# A nanobody against a bacterial UPF0033 domain

Let's begin with the surface that the nanobody covered. It was a mostly helical face of a bacterial UPF0033 domain-containing protein, where a nonpolar patch of cysteine, proline, leucine and isoleucine lay beside lysines, an arginine and other polar residues. Every structure and outcome here came from a model's prediction, and none from an experiment.

The target: MSEFNQELDATGLNCPLPILRCKKAMNGMEVGEVIKVIATDPGAVKDFEAYCNQTGHELLSSGEEDGKFAFLIKKN

The starting nanobody, of 118 residues: QVQLQESGGGLVQAGGSLRLSCAASAATIDDYAMGWYRQAPGKERAAAAAAIDEHLTLAADSVKGRFTISRDNAKNTVYLQMNSLKPEDTAVYYCAAHSLEDTSKQYWGQGTQVTVSS

Here is the predicted structure of the unmutated complex.
Amino acid sequence: MSEFNQELDATGLNCPLPILRCKKAMNGMEVGEVIKVIATDPGAVKDFEAYCNQTGHELLSSGEEDGKFAFLIKKN
Amino acid sequence: QVQLQESGGGLVQAGGSLRLSCAASAATIDDYAMGWYRQAPGKERAAAAAAIDEHLTLAADSVKGRFTISRDNAKNTVYLQMNSLKPEDTAVYYCAAHSLEDTSKQYWGQGTQVTVSS
């Protein structure tokens, strides 16, 4: 079961826009909350890995969903 | 707002290095995500590297480990260090600033040509 507190539609956006939109959305979240990000840029997979590694946020899942890329990220 | 001017492009042999500079004016880069994009002949413009803030950087897989983006907020300048250059890195390189307050606002430089010969 994939639970999340917010969802971000980043489909149609290319690097670095999915990361920028996600960063902005997470600024409004509380620690421990989870955001689901949907993207179509294949580069988003590596970008969100780098984002979480560098920020300390937890990448709970990274995969494909309905032909798109889906990420669950927990704010730390 | 912010105005961007790239420099440092040119011709370099494969395996060589080049450092691009992007001087910003009319606004400070402190509140912007800064990026280097490239457009090769017949291709769409794509991000090569980005400095999202002082600590967070991104790089495309094709340049990872070879290109390093850095920012110097005191000089209002962003750099792209390009090492181990390959002919496929040949492109026009553009500096861009992305507003963190309004992520739909983007500002672009005019571009600088990088040509890598074998």

Numbering ran sequentially along each chain, without an antibody scheme. In each round, a script made a substitution in the best design so far, which I'll call the template.

## Round 1: S99D

We started in CDR3, where aspartate replaced the binder's S99, a serine with no lasting contact with the target. The short version for S99D: likely no change in binding.

The aspartate found no steady partner either, so its charge presumably had little to act on. The template kept serine.

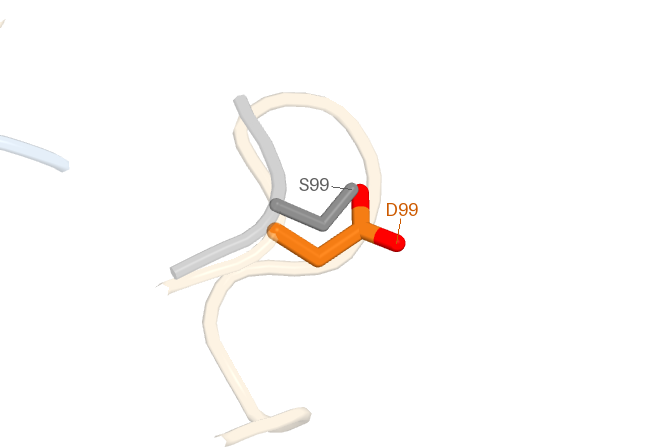
S99D, with no target residue near enough to draw; close-ups show the old side chain in gray, the new one in orange and target residues in blue. Throughout, dashed lines are the polar contacts of just the one model drawn; the text counts only contacts that most of the models share.

## Round 2: H55L

In CDR2, the binder's H55 only grazed the target's Q54. Should the binder carry H55L, the prediction went, its affinity would fall.

Leucine grazed the same glutamine, so the contacts offered no explanation. Histidine stayed.

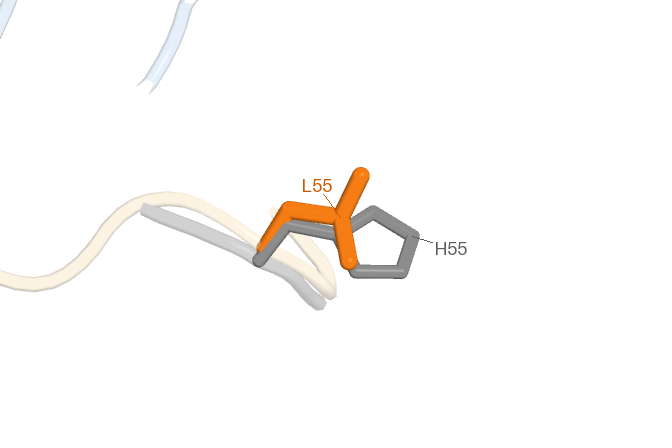
H55L, with no target residue close enough to appear.

## Round 3: L56R

Next door, the binder's L56 rested against Y51 and Q54 on a target helix, and this round made it arginine. Predicted binding by the L56R variant trailed that of the template.

Arginine lay against the target's Q54 and T55 but left Y51. A long, charged side chain was probably a poor trade for a nonpolar one beside that aromatic ring, and it was dropped.

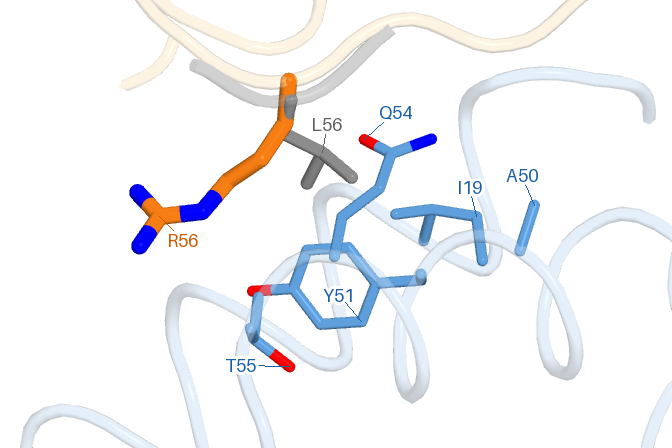
L56R beside the target's I19, A50, Y51, Q54 and T55.

## Round 4: L56V

The same leucine, still against the target's Y51 and Q54, now became valine. With the template as reference, computed affinity following L56V increased.

Valine held both partners with one carbon fewer. Meanwhile, the target's K23 lost its packing with the binder's I52 and picked up the binder's L100. My reading was that a compact side chain let the surfaces settle together more comfortably. L56V entered the template.

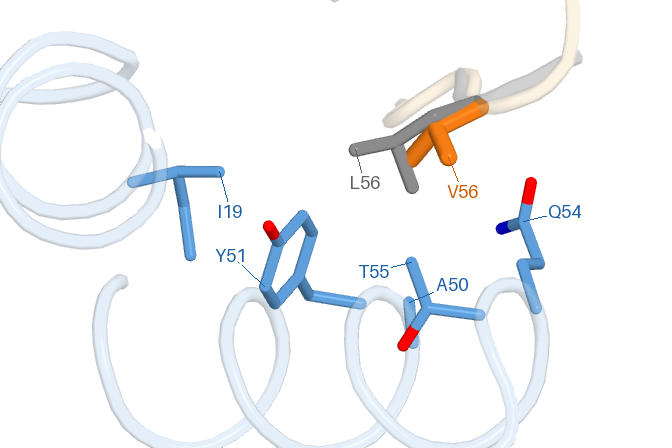
L56V with I19, A50, Y51, Q54 and T55 of the target.

## Round 5: L58R

Further along CDR2, the binder's L58 leaned on the target's I19 and D47. The L58R mutant was expected to bind far less avidly than the template.

No reliable pose emerged, so there were no new contacts to read. You might imagine arginine pairing with that aspartate, but it would also bring bulk and charge against the nonpolar isoleucine, which may have been the trouble. Leucine remained.

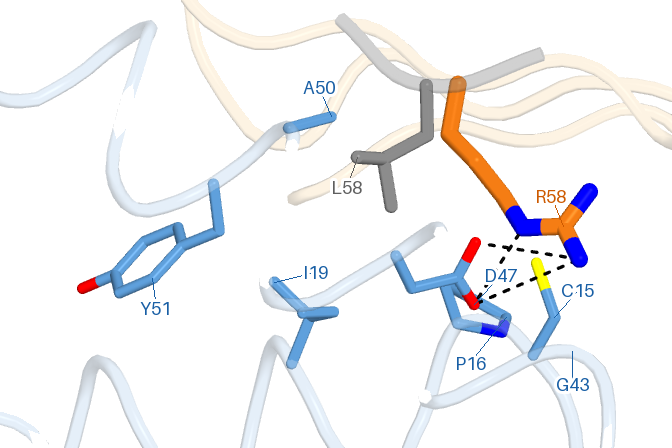
L58R amid the target's C15, P16, I19, G43, D47, A50 and Y51.

## Round 6: D53E

The binder's D53, also in CDR2, formed a salt bridge with the target's K23, and glutamate lengthened it by a carbon. Taken on its own, D53E appeared binding-neutral in the prediction.

Glutamate kept the bridge and also lay along the lysine, while the binder's V56 reached the target's T55. Apparently either acid could supply the charge in this setting. The template retained aspartate.

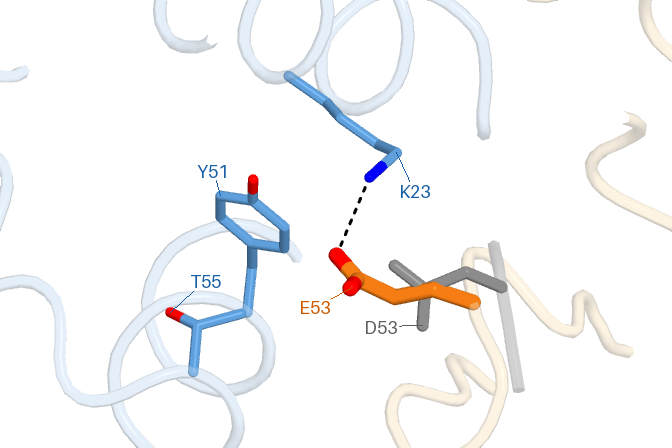
D53E near the target's K23, Y51 and T55.

## Round 7: T57F

The binder's T57, in CDR2, hydrogen-bonded through its backbone to the target's Q54. The short version for T57F: predicted binding stayed about level.

That bond survived, as a backbone bond can when the side chain changes. Elsewhere the binder's L100 gained the target's L20, while the binder's I52, V56 and H98 lost the target's L20, Q54 and P16, respectively. This reshuffling brought no evident benefit, and threonine stayed.

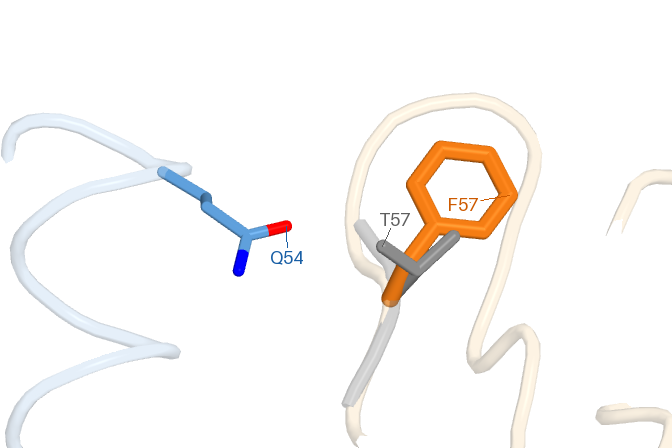
T57F next to the target's Q54.

## Round 8: T57I

Now isoleucine replaced that threonine, whose link to the target's Q54 ran through the backbone. Were the binder to carry T57I, its modelled affinity would drop.

The hydrogen bond was again intact, and the contacts didn't reveal why isoleucine fared poorly where phenylalanine had been tolerated. The template was unchanged.

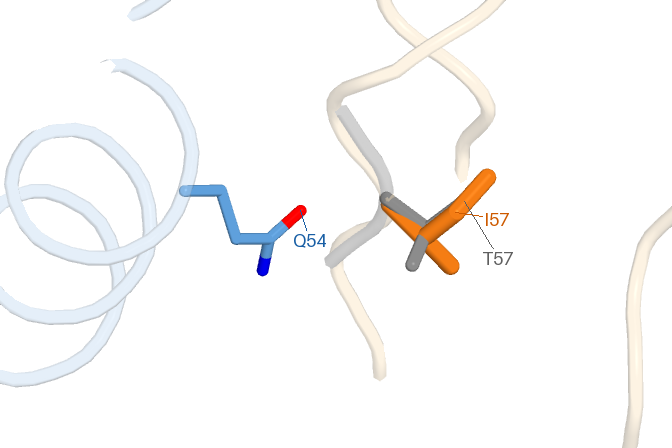
T57I alongside Q54 of the target.

## Round 9: H98Y

Back in CDR3, the binder's H98 sat against the target's P16 and L20, and here it became tyrosine. Binding by the H98Y variant was predicted to fall short of the template's.

Tyrosine kept both partners and added the target's L17, but the binder's A50 lost the target's P16, and its L100 lost K23. Perhaps the hydroxyl was awkward to accommodate on so nonpolar a patch. H98Y was set aside.

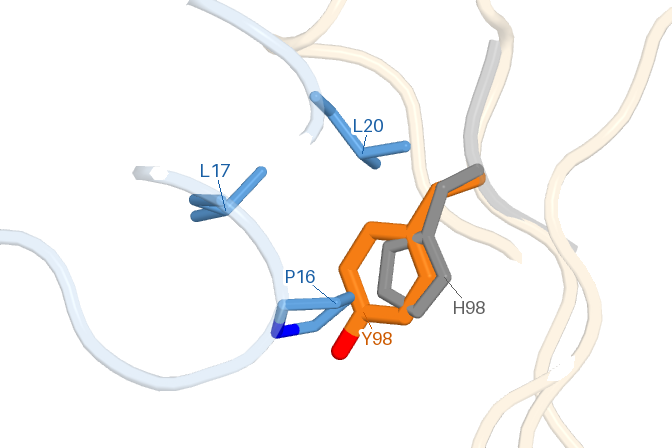
H98Y with the target's P16, L17 and L20.

## Round 10: V56I

The binder's V56, against the target's Y51 and Q54, grew by one carbon to isoleucine. Relative to the template, predicted affinity following V56I decreased.

Isoleucine touched the target's K23, Y51 and T55, giving up Q54. The target's L20 exchanged the binder's I52 and H98 for L100, which left K23, and the binder's L58 reached the target's P16. Even this small addition seemed enough to disturb the fit, so valine stayed.

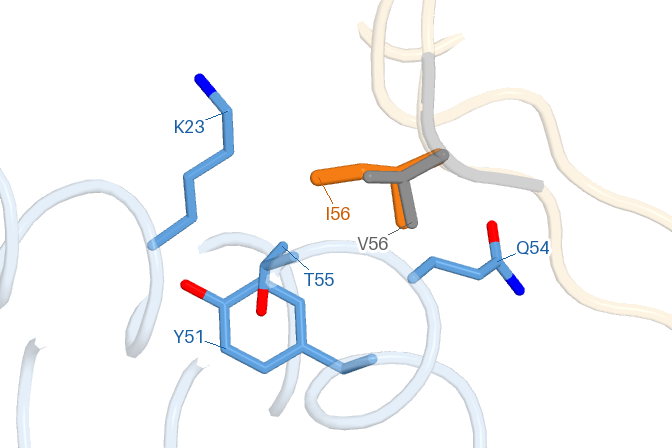
V56I among the target's K23, Y51, Q54 and T55.

## Round 11: I52R

The binder's I52, in CDR2, lay on the target's I19 and L20. The I52R mutant was predicted to bind much less avidly than the template.

The model could not place this variant with confidence. Plausibly, a positive charge was unwelcome on those nonpolar side chains, especially with the target's K23 nearby. Isoleucine was retained.

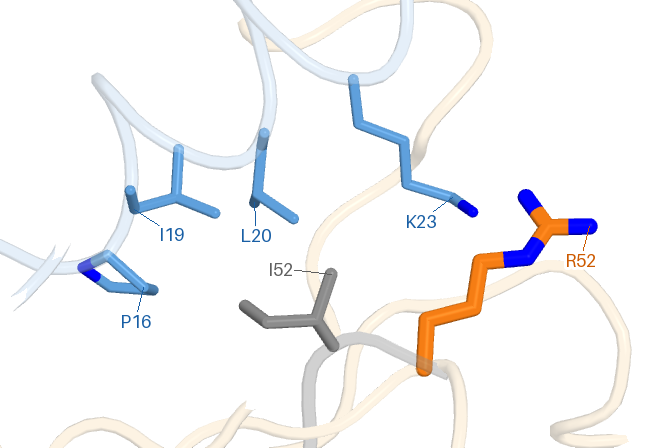
I52R laid onto the earlier design's pose, with the target's P16, I19, L20 and K23.

## Round 12: V56Y

Here tyrosine replaced the binder's V56, the neighbor of the target's Y51 and Q54. Taken on its own, V56Y appeared to strongly disfavor binding in the model.

Tyrosine kept those partners, added the target's I19 and A50, and hydrogen-bonded to the backbone of its D47. However, the binder's L58, H98 and T103 lost the target's D47, P16 and L20, respectively. The ring probably made room for itself at the expense of the wider interface, and it was not kept.

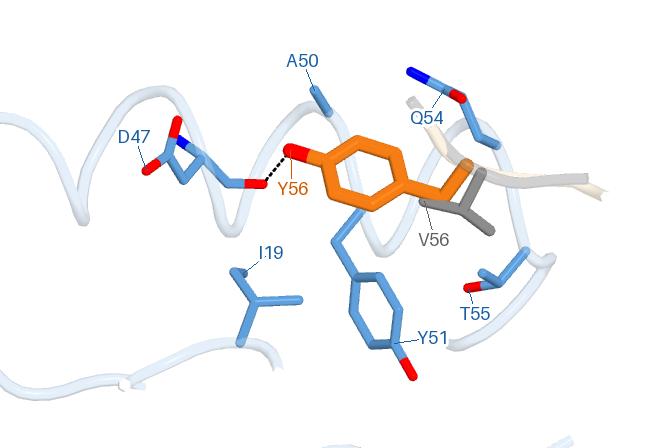
V56Y surrounded by the target's I19, D47, A50, Y51, Q54 and T55.

## Round 13: L100H

In CDR3, the binder's L100 rested on the target's K23. The short version for L100H: likely much the same binding.

Histidine rested on that lysine too, suggesting that this contact did not strictly need an aliphatic side chain. The template kept leucine.

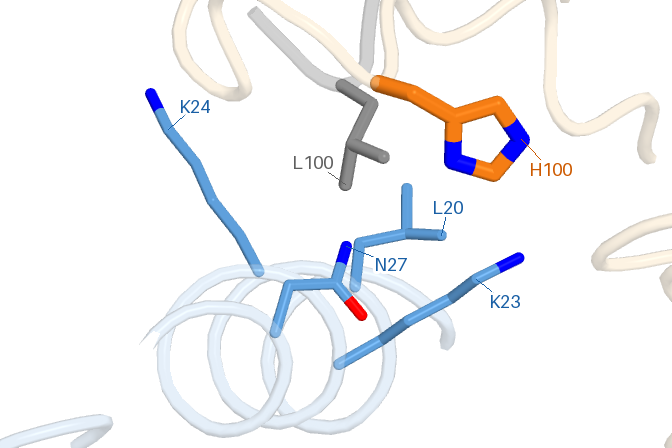
L100H near the target's L20, K23, K24 and N27.

## Round 14: V56F

Phenylalanine took its turn in place of the binder's V56, beside the target's Y51 and Q54. Should the binder carry V56F, its affinity was expected to fall sharply.

The ring touched the target's I19, A50, Y51 and Q54, but the binder's T57 lost its backbone bond to Q54, and its L100 left the target's K23. Since tyrosine had fared similarly, bulk looked a likelier cause than the hydroxyl. Valine remained.

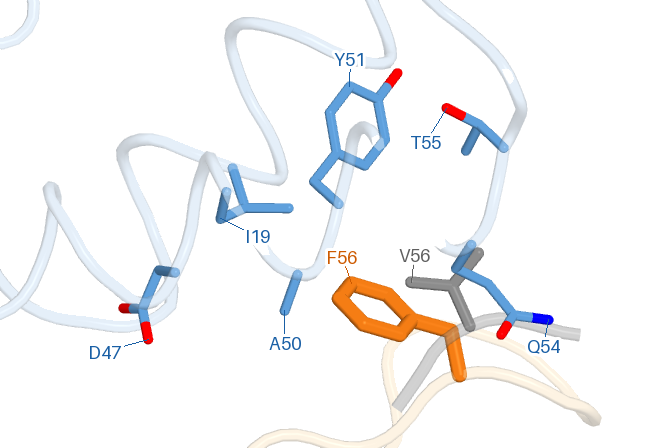
V56F with the target's I19, D47, A50, Y51, Q54 and T55.

## Round 15: H98F

The binder's H98, on the target's P16 and L20, now became phenylalanine. Predicted binding by the H98F variant surpassed that of the template.

Phenylalanine covered the target's P16 and L17. The target's L20 gained the binder's L100 while losing I52 and position 98. In the binder's framework, A50 lost the target's P16, and Y37 gained a hydrogen bond to the backbone of the target's C15. Tyrosine had also reached L17, so I inferred that the advantage lay in a wholly nonpolar ring. H98F joined the template.

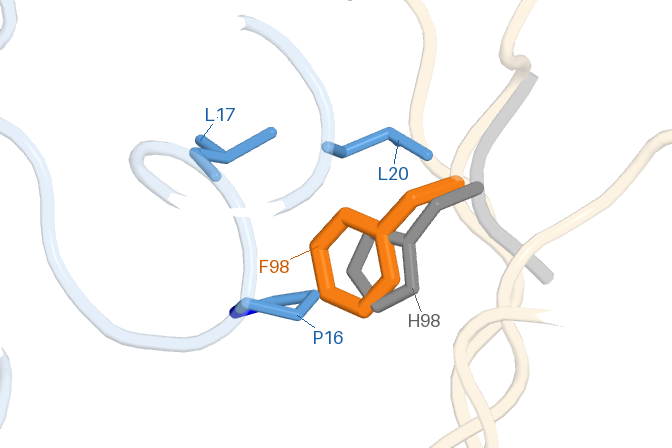
H98F against the target's P16, L17 and L20.

## Round 16: D53E

With F98 in the template, glutamate again replaced the binder's D53, the salt-bridge partner of the target's K23. Against this template, computed affinity following D53E decreased.

The bridge persisted, and glutamate again lay along the lysine. The binder's I52 and F98 regained the target's L20, but F98 lost the target's L17 and the binder's L100 lost K24. The longer acid may have disturbed the arrangement that came with phenylalanine, which would explain why it had been harmless earlier. Aspartate stayed.

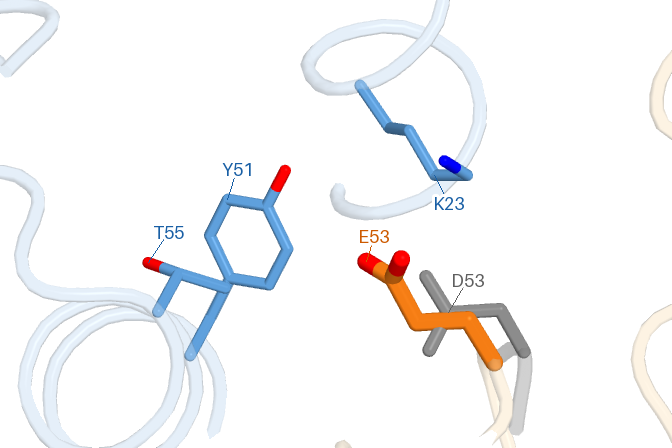
D53E with K23, Y51 and T55 of the target.

## The resulting design

The best design overall carried L56V+H98F. It was predicted to bind far better than the starting nanobody, although confidence in its modelled interface was only moderate.

Its sequence: QVQLQESGGGLVQAGGSLRLSCAASAATIDDYAMGWYRQAPGKERAAAAAAIDEHVTLAADSVKGRFTISRDNAKNTVYLQMNSLKPEDTAVYYCAAFSLEDTSKQYWGQGTQVTVSS

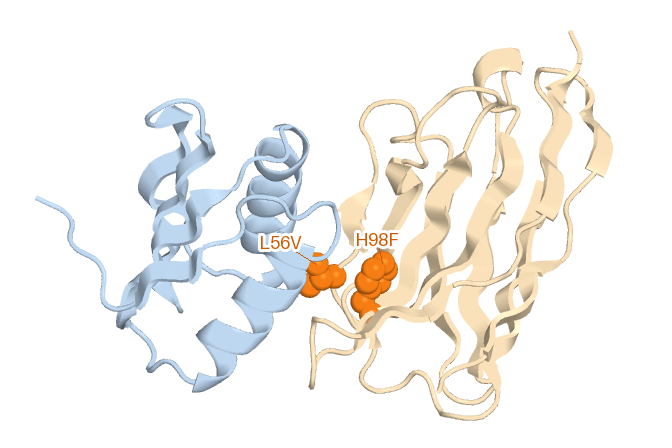
The whole final complex, with the target in pale blue, the binder in pale orange and the side chains that differ from the start as orange spheres.

## What the target wanted

So what did the predictions favor? On the target's nonpolar patch, they favored nonpolar binder residues: phenylalanine at 98 over P16 and L17, and isoleucine at 52 and leucine at 58 against I19. Beside the target's Y51 and Q54, they preferred a small valine at binder position 56. Opposite the target's K23, aspartate was the safer acid at 53, and either leucine or histidine served at 100.

The binder's T57 supplied a backbone bond to the target's Q54. Its A33, Y37, A47, E101 and T103 also contacted the target but were never varied, so their preferences remained open.

The predictions argued most strongly against arginine at binder positions 52 and 58 and aromatic rings at 56. They also disfavored arginine or isoleucine at 56, leucine at 55, isoleucine at 57 and tyrosine at 98. On this surface, they favored side chains that fitted without unsettling their neighbors, and simply touching more of the target was no guarantee of better predicted binding.